# Fitting a nanobody to a row of positive charges

Lysine and arginine pose a binder two problems at once. Their charged tips invite salt bridges, while their long stems offer surfaces for packing. This site, on a putative heavy-metal chelation domain-containing protein from bacteria, displayed such side chains on its strands, with glutamates nearby. The sequence used may be a single domain of that protein.

Target: MMPVSSLGVSFRNKDARYHWEVWTMMTEEALYARLKEALRDAIARHHLDACSISLKSRGLTPEEAIGRTARTDYPILNGREVMLQARFGEALGQAFTSAPVDFEGSLADVLALDTAQDPQAGGMLVATLNAVLRAVGEIGNTIHCRDDGPELCAERYAALVRERFGTPRIALVGFQPALLARLSREFSVRVLDLNPEIVGTVRSGVLVEDGMAAYQDVVRDWAELVLCTGSTLCNGSFVNFLDIGKPVLFFGTSCAGAAHILGAERYCPMSA

Starting nanobody: EVQLVESGGGLVQAGGSLRLSCVASGINVEYEELAWYRQPPGNERDWVATIDGDSTKYADSVKGRFTVSRDNAKNTLYLQMNSLEPEDTATYYCWDWWTAIWGQGTLVTVSS

Backbone model:
Amino acid sequence: MMPVSSLGVSFRNKDARYHWEVWTMMTEEALYARLKEALRDAIARHHLDACSISLKSRGLTPEEAIGRTARTDYPILNGREVMLQARFGEALGQAFTSAPVDFEGSLADVLALDTAQDPQAGGMLVATLNAVLRAVGEIGNTIHCRDDGPELCAERYAALVRERFGTPRIALVGFQPALLARLSREFSVRVLDLNPEIVGTVRSGVLVEDGMAAYQDVVRDWAELVLCTGSTLCNGSFVNFLDIGKPVLFFGTSCAGAAHILGAERYCPMSA
Amino acid sequence: EVQLVESGGGLVQAGGSLRLSCVASGINVEYEELAWYRQPPGNERDWVATIDGDSTKYADSVKGRFTVSRDNAKNTLYLQMNSLEPEDTATYYCWDWWTAIWGQGTLVTVSS
């Protein structure tokens, strides 16, 4: 049995570089356990033990994916990711996932999901958490934007970055066409994605780099600011962007609940 | 913004027919899962019928008498109600699963 001190060593010293790996090594399993605990706590606080949840997935409609924009390079239009939506009463929670599912059951059923072995479980937990926390008034902005929303969001992001950070080197984690197009006009941007169909392509003049292979170079070494999609919750890579010793802003509807629970900064101004 | 506006309710004799309409804006009815619910006076809202793609489903109490349909060009959901009974008296609501939006309702009163 390893001593607790050797497993739980978290030194708070002036040179955090020696210990940043300990601080950033929350596992995917631990993350989902934290989200389940948060869901369980919300159920207890608001007496939701007997409540059910409905989840459905689909590709986005043209109005949801494109709106009034002429863009055709959104990943969802290519059928690779779907919107998973949880409905809890009148509250909606969304997660963007590559593991579609339709589900009717109890909140207890969601808590019982095996997030380590079931590829659908992460998305189900995330969407359910978002819907429940919205229903009880702890979060908002859990519904993706429509129409011109992505382009308006990108403009607001550019303004926020300029005002708070000046002209930082930006790692964009998760290809988002409107964000990349707008930010690359004004800032030095490198973009990471895990979708093999877009890795290696050039979008808005920027090479899309492999998120696994380029993580250290781009995110840890090069970037001064990280903008990270919440959909990393559904593929388990979200933990790689927590407590990394530089500013991280999360975007998208998937992370509404998780960001709230973990105290991570989220900026998603055009979501509802 | 998303809105659902019901119309076509009114007073009708038992055995009669009515067609309810639900005009949608802010969504495209073709891509939505849409439903009719009804709330009898003093009672809870009951499911009546659902249309999703080419699939339609009905509550047992209305099967064979009611037909749900839509007109994608008019962005409108319909409920054709035939062989009405006094027990069908209710405020009828259309509802969209994906947005969780309800209409304001239209009252149907079936007299004996």
């Amino acid at each position: 049995m390893m001593p607790v001190s050797s497993l739980g060593v978290s030194f708070r010293n002036k040179d955090a570089r020696y210990h940043w790996e300990v601080w950033t090594m929350m596992t995917e399993e631990a993350l989902y356990a934290r989200l389940k605990e948060a869901l369980r706590d919300a159920i207890a606080r608001h007496h939701l033990d007997a409540c059910s949840i409905s989840l459905k997935s689909r590709g986005l409609t043209p109005e949801e994916a494109i709106g009034r924009t002429a863009r055709t390079d959104y990943p969802i239009l290519n059928g690779r990711e779907v919107m998973l939506q949880a409905r809890f009463g009148e509250a909606l929670g969304q997660a963007f996932t590559s593991a579609p599912v339709d589900f009717e059951g109890s909140l207890a059923d969601v808590l019982a999901l095996d997030t380590a072995q079931d590829p659908q479980a992460g998305g189900m937990l995330v969407a359910t958490l978002n819907a429940v926390l919205r229903a009880v008034g702890e979060i908002g902005n859990t519904i993706h934007c429509r129409d011109d929303g992505p382009e308006l969001c990108a403009e607001r992001y550019a303004a926020l970055v300029r005002e708070r950070f000046g002209t930082p080197r930006i790692a964009l984690v998760g290809f988002q066409p409107a964000l990349l197009a707008r930010l690359s006009r004004e800032f030095s941007v490198r973009v990471l994605d895990l979708n093999p169909e877009i890795v290696g392509t050039v979008r808005s003049g920027v090479l899309v780099e492999d998120g696994m292979a380029a993580y250290q170079d781009v995110v840890r070494d090069w970037a001064e600011l990280v903008l990270c999609t919440g959909s990393t919750l559904c593929n388990g890579s979200f933990v790689n962007f927590l407590d990394i010793g530089k500013p991280v802003l999360f975007f998208g509807t998937s992370c509404a609940g998780a960001a709230h629970i973990l105290g991570a900064e989220r900026y998603c101004p055009m979501s509802a | 913004e998303v809105q659902l506006v019901e119309s076509g309710g009114g007073l009708v004799q038992a055995g009669g027919s009515l067609r309810l309409s639900c005009v949608a804006s802010g969504i495209n009815v073709e891509y939505e899962e849409l439903a009719w619910y009804r709330q009898p006076p003093g009672n809870e809202r009951d499911w009546v019928a659902t249309i999703d793609g080419d699939s339609t489903k009905y509550a047992d109490s209305v099967k064979g008498r009611f037909t749900v349909s839509r007109d994608n060009a008019k962005n409108t959901l319909y409920l054709q109600m035939n062989s009405l009974e006094p027990e069908d008296t209710a405020t009828y609501y259309c509802w969209d699963w994906w947005t969780a939006i309800w209409g304001q309702g239209t009252l149907v009163t079936v007299s004996s």

All structures and binding changes were computed, not measured in the lab. Residues are numbered sequentially along each chain, without an antibody numbering scheme, and mutations always refer to the binder.

In the starting model, the binder's CDR1 placed Y31 against the target's T61 and P62, while its E32 and E33 formed salt bridges with target R58 and K56. In CDR3, W97 and W98 lay across the target's strands, W95 rested on target R87, and A100 on target E90 and L92.

## The charged side chains

In trial 1, the W95->D/T99->S variant was predicted to gain affinity. In CDR3, the aspartate replaced tryptophan's packing on target R87 with a salt bridge, while position 99 remained marginal. The binder's W97 also gained a hydrogen bond to target S54 and its A100 reached R87, though Y31 lost its packing. Charge pairing was a plausible cause, but was not tested alone. This became the best design so far.

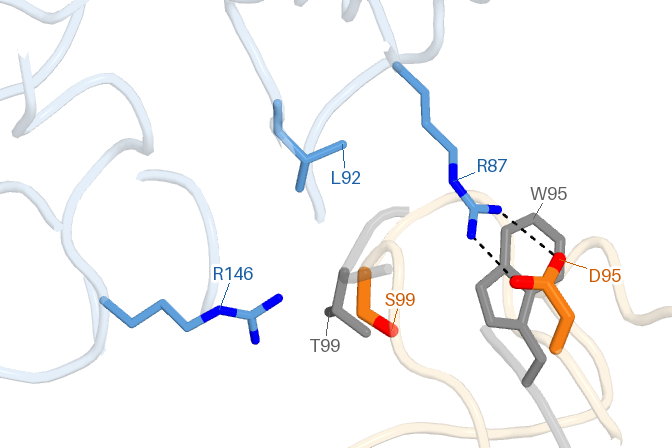
W95->D/T99->S near target R87, L92 and R146, with old side chains in gray, new ones in orange and target residues in blue. These views use one predicted model apiece and draw its polar contacts as dashes; the text counts only contacts that most of the models share.

Carrying E33->D/D54->E in trial 2, the binder was about unchanged in predicted binding. The shorter acid at 33 stopped packing on target K56 but kept the salt bridge, suggesting that the charge mattered more than the extra carbon. Binder position 54, in CDR2, had no lasting contact in either form. The mutations were not kept.

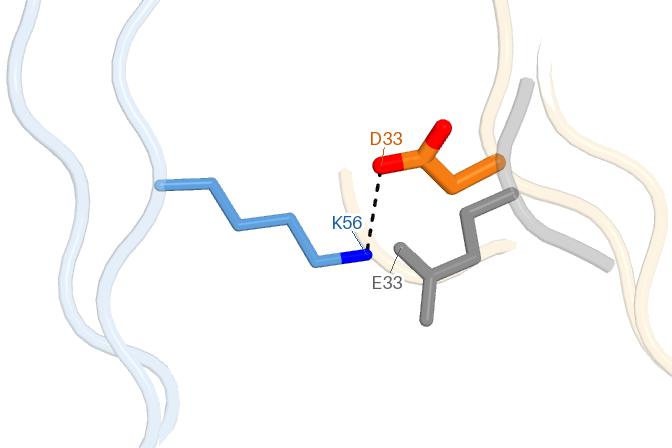
E33->D beside target K56.

With Y31->N/D96->N/A100->T in place, the trial 3 model fell far short of the best design so far. It gave no reliable binding pose. The binder's A100 had fitted against target R87, E90 and L92, where a branched, polar threonine might sit poorly. Y31 and D96 had only grazed the target, but either could have contributed.

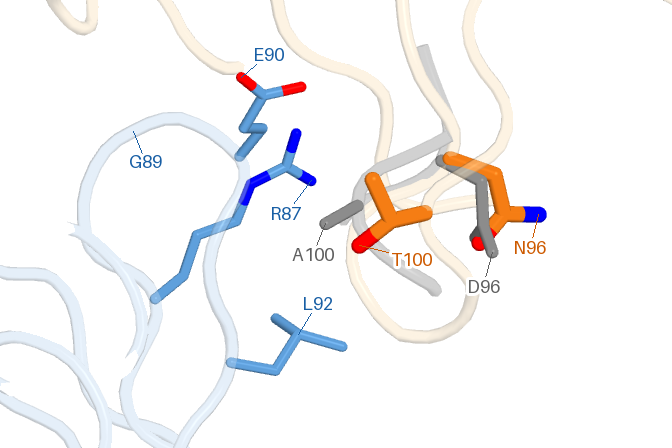
A100->T and D96->N with target R87, G89, E90 and L92.

In trial 4, E32->Q/D96->T was expected to weaken the complex greatly. Again, no dependable pose emerged. Glutamine resembles glutamate in shape but lacks the charge that had paired with target R58. That was a likely cost, although the acid at 96, near target R87, disappeared too.

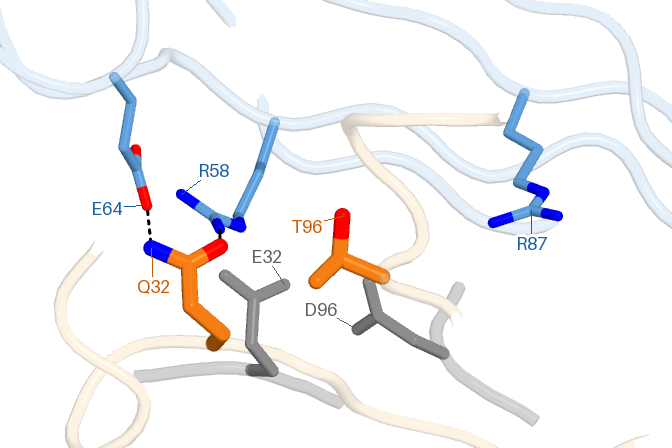
E32->Q and D96->T with target R58, E64 and R87.

The E33->D/D95->E/S99->T variant of trial 5 gained affinity in the prediction. Both acids kept their salt bridges, to target K56 and R87 respectively, and the restored threonine only brushed target L92. The binder's W97 added a backbone hydrogen bond to R87, and its Y31 packed on target T61 again. Glutamate's longer reach may have let CDR3 settle more comfortably, though no mutation was isolated. This became the best design so far.

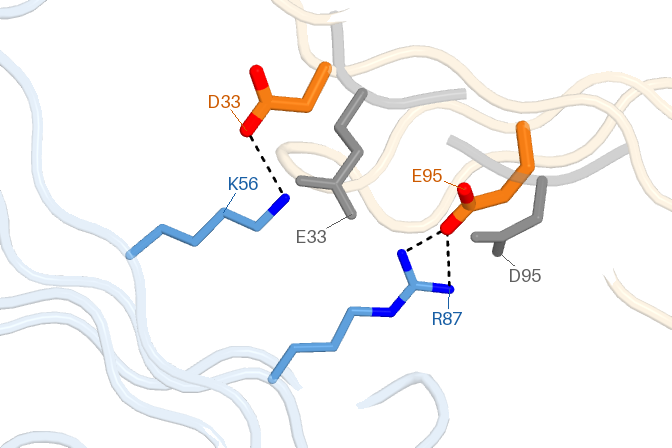
E33->D and D95->E with target K56 and R87.

## CDR3 and the target's strands

Carrying N28->T/E95->W in trial 6, the binder was impaired in predicted binding. Its new T28 made a hydrogen bond to target E63, but tryptophan at 95 offered target R87 only packing in place of a salt bridge. The binder's W97 lost its backbone bond to R87, and A100 lost its packing there. The acid seemed to support its neighbours' contacts as well as its own.

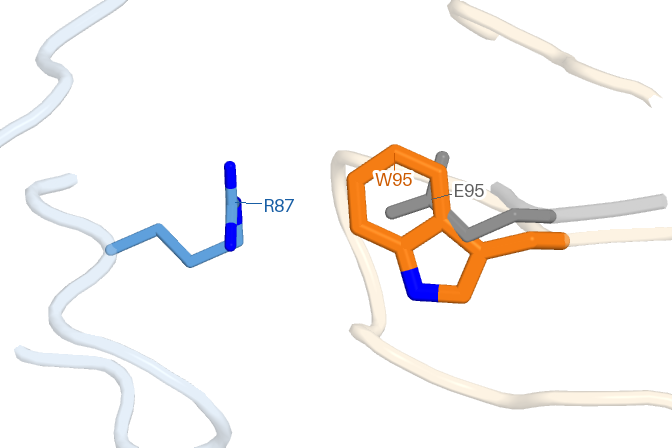
E95->W beside target R87.

With Y31->F/D33->G/E95->R in trial 7, the binder was predicted to underperform the best design so far by a wide margin. It could not be placed with confidence. Glycine removed the partner of target K56, and arginine brought a positive charge to the position facing target R87. These seemed likelier causes than the loss of tyrosine's hydroxyl.

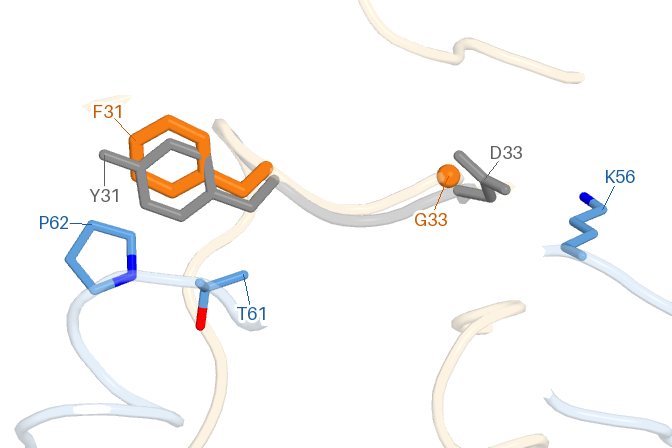
Y31->F and D33->G, laid onto the earlier design's pose, with target K56, T61 and P62.

In trial 8, Y31->N/W97->Y was expected to weaken the complex severely. The binder's W97 had spanned target S54, L55, K56, Q85 and R87. Tyrosine hydrogen-bonded to Q85 but packed only on K56 and R87, while asparagine at 31 lost the packing on target T61 and P62. A new salt bridge from binder D52 to K56 did not make up for this, suggesting that broad ring surfaces mattered.

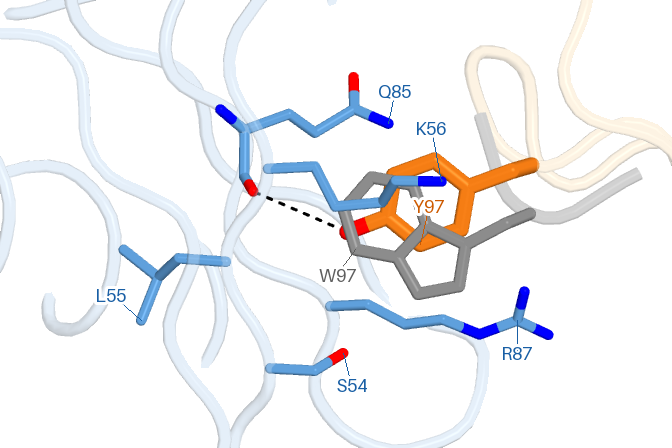
W97->Y with target S54, L55, K56, Q85 and R87.

The N28->S/T99->P variant of trial 9 lost much of its predicted affinity. No credible pose remained, although both original residues had made only glancing contacts, with target E63 and L92 respectively. Those contacts did not explain the result. Proline restricts the backbone and may have distorted CDR3 beside its two tryptophans.

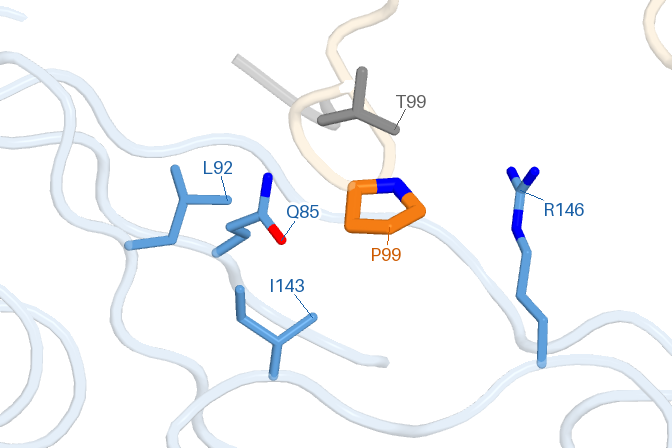
T99->P with target Q85, L92, I143 and R146.

Carrying I27->T/D33->N/E95->F in trial 10, the binder was heavily impaired in modelled binding. Its placement became uncertain. The binder's I27 had made no stable target contact, but the other two mutations removed the acids paired with target K56 and R87. Neither an amide nor a phenyl ring can form a salt bridge, which probably contributed.

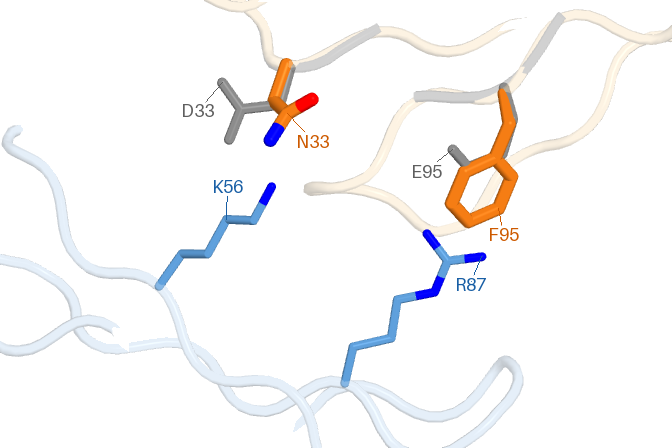
D33->N and E95->F, laid onto the earlier design's pose, with target K56 and R87.

## The flanks of the interface

With Y31->S/A100->G in trial 11, the binder appeared in the model to underperform the best design so far. Serine lost tyrosine's packing on target T61 and P62 and its backbone hydrogen bond to target R58. Glycine, lacking alanine's methyl group, merely skimmed target R87 and L92. Both flanks thus gave up contact.

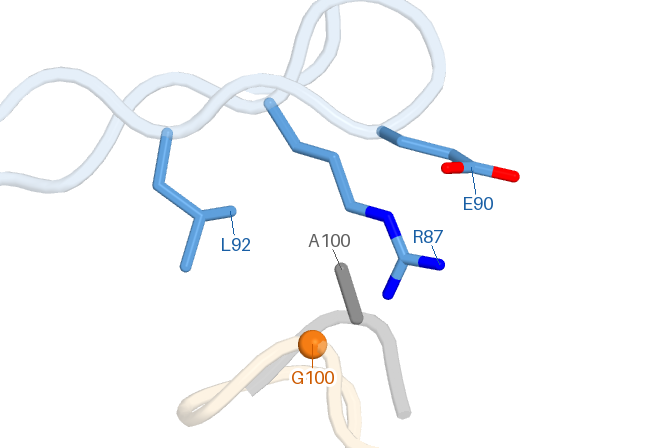
A100->G with target R87, E90 and L92.

In trial 12, G26->A/Y31->A/A100->L was expected to weaken the complex. Leucine packed on the same target residues as alanine had, R87, E90 and L92, so its bulk found no new partner. The alanines at 26 and 31 had no consistent target contact, and the binder's W97 lost its backbone bond to R87. Losing the tyrosine was a plausible cost, which extra contacts with target K56 did not offset.

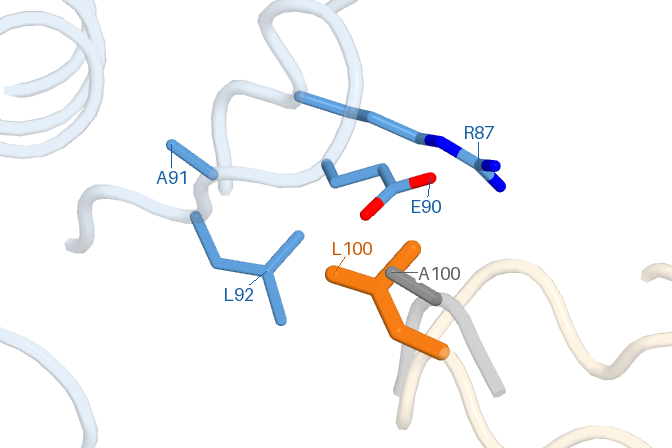
A100->L with target R87, E90, A91 and L92.

The E32->D/W97->D variant of trial 13 was predicted to lose affinity sharply. The model found no convincing pose. Although the binder's W97 lay against target K56 and R87, an acid there would supply little of the indole's broad surface. Nearby positive charge did not seem reason enough for an acid, though the shortened side chain at 32 may also have hurt.

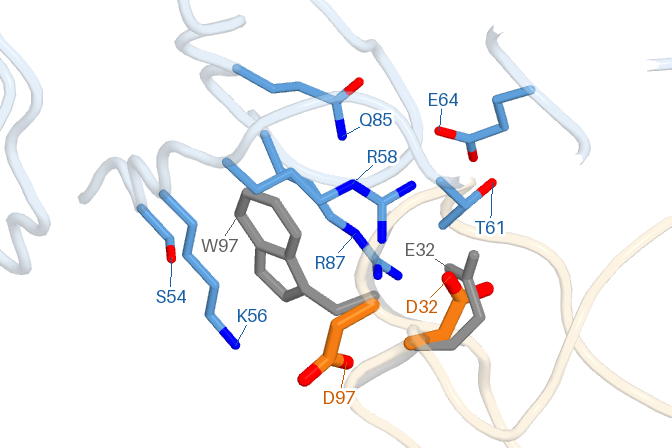
W97->D and E32->D, laid onto the earlier design's pose, with target S54, K56, R58, T61, E64, Q85 and R87.

Carrying Y31->R/E95->T in trial 14, the binder was far poorer in predicted binding. Arginine found no steady partner, and the neighbouring E32 lost its salt bridge to target R58, perhaps disturbed by the added positive charge. Threonine packed on target R87 and hydrogen-bonded to it, but could not pair with its charge.

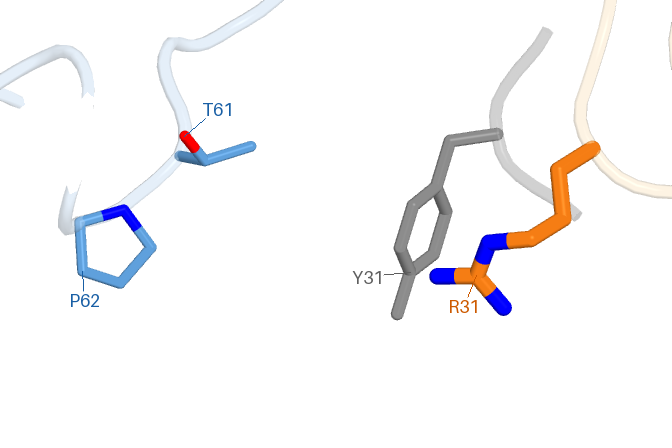
Y31->R near target T61 and P62.

## Around target K56, R58 and R87

With I27->L/E32->D/D96->N in trial 15, the binder was predicted to trail the best design so far. Aspartate at 32 kept the salt bridge to target R58 and stayed near the like charge of target E64. The binder's N96 gained a backbone hydrogen bond to target R87, A100 lost its packing there, and L27 stayed off the interface. These modest shifts did not clearly explain the decline.

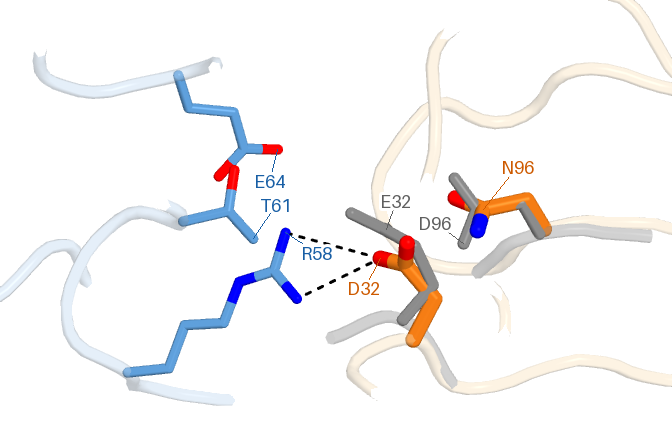
E32->D and D96->N with target R58, T61 and E64.

In trial 16, D33->Y/W98->N was expected to weaken the complex markedly. The binder's W98 had covered target K56, S57, R58, M83 and Q85. Asparagine kept the backbone hydrogen bond to Q85 but packed only on R58. Tyrosine at 33 packed on K56 and bonded to the backbone of S57, at the cost of a salt bridge. The binder's Y31 and E32 also lost their bonds to R58, so the damage seemed to spread along the strand.

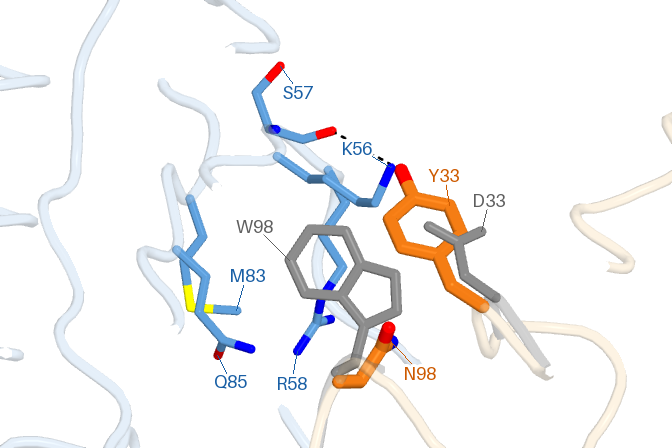
W98->N and D33->Y with target K56, S57, R58, M83 and Q85.

The S55->T/K57->S/E95->W variant of trial 17 showed a large loss of predicted affinity. The two CDR2 positions had no regular target contact before or after. Tryptophan at 95 repeated the pattern of trial 6, losing the salt bridge to target R87 along with that residue's contacts to binder W97 and A100. The contacts did not reveal why the drop was larger here.

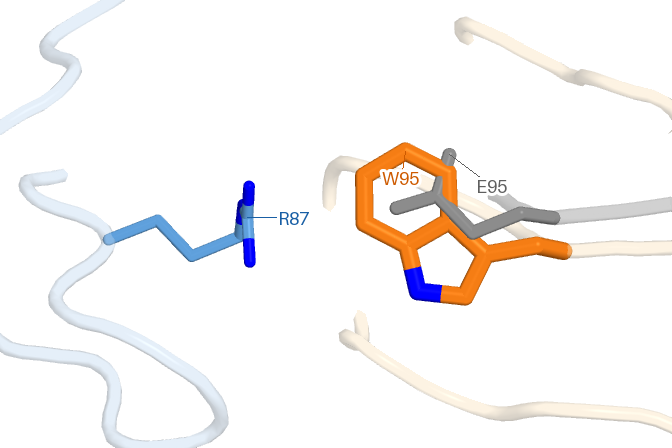
E95->W against target R87.

## The whole interface

The design from trial 5 was the best overall. It differed from the start only by E33->D/W95->E, since position 99 had returned to threonine. Its predicted binding was far better than that of the start, and its modelled interface was moderately confident.

Final nanobody: EVQLVESGGGLVQAGGSLRLSCVASGINVEYEDLAWYRQPPGNERDWVATIDGDSTKYADSVKGRFTVSRDNAKNTLYLQMNSLEPEDTATYYCEDWWTAIWGQGTLVTVSS

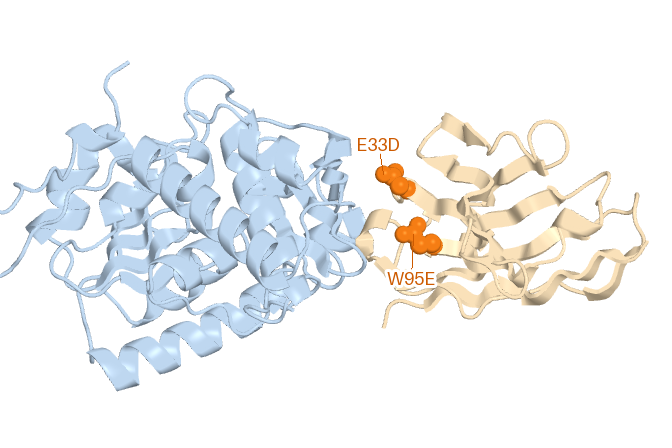
The final complex, with the target in pale blue, the binder in pale orange and the side chains that differ from the start as orange spheres.

The predictions favored three acids around an aromatic centre: binder E32 facing target R58, aspartate or glutamate at 33 facing target K56, and an acid at 95, glutamate in the best design, facing target R87. Between them, the binder's W97 and W98 supplied broad packing and backbone hydrogen bonds across the target's strands. On the flanks, the models favored Y31 against target T61 and P62, and a small alanine at 100 against target R87, E90 and L92. The binder's framework W102 added a hydrogen bond to E90.

Most mutations were tried in combination, so their individual effects remained inferences. Still, the predictions argued against neutralizing or reversing these acids, shrinking the central tryptophans, replacing Y31, or putting proline at 99. An extra hydrogen bond elsewhere did not compensate for a lost salt bridge or lost ring packing.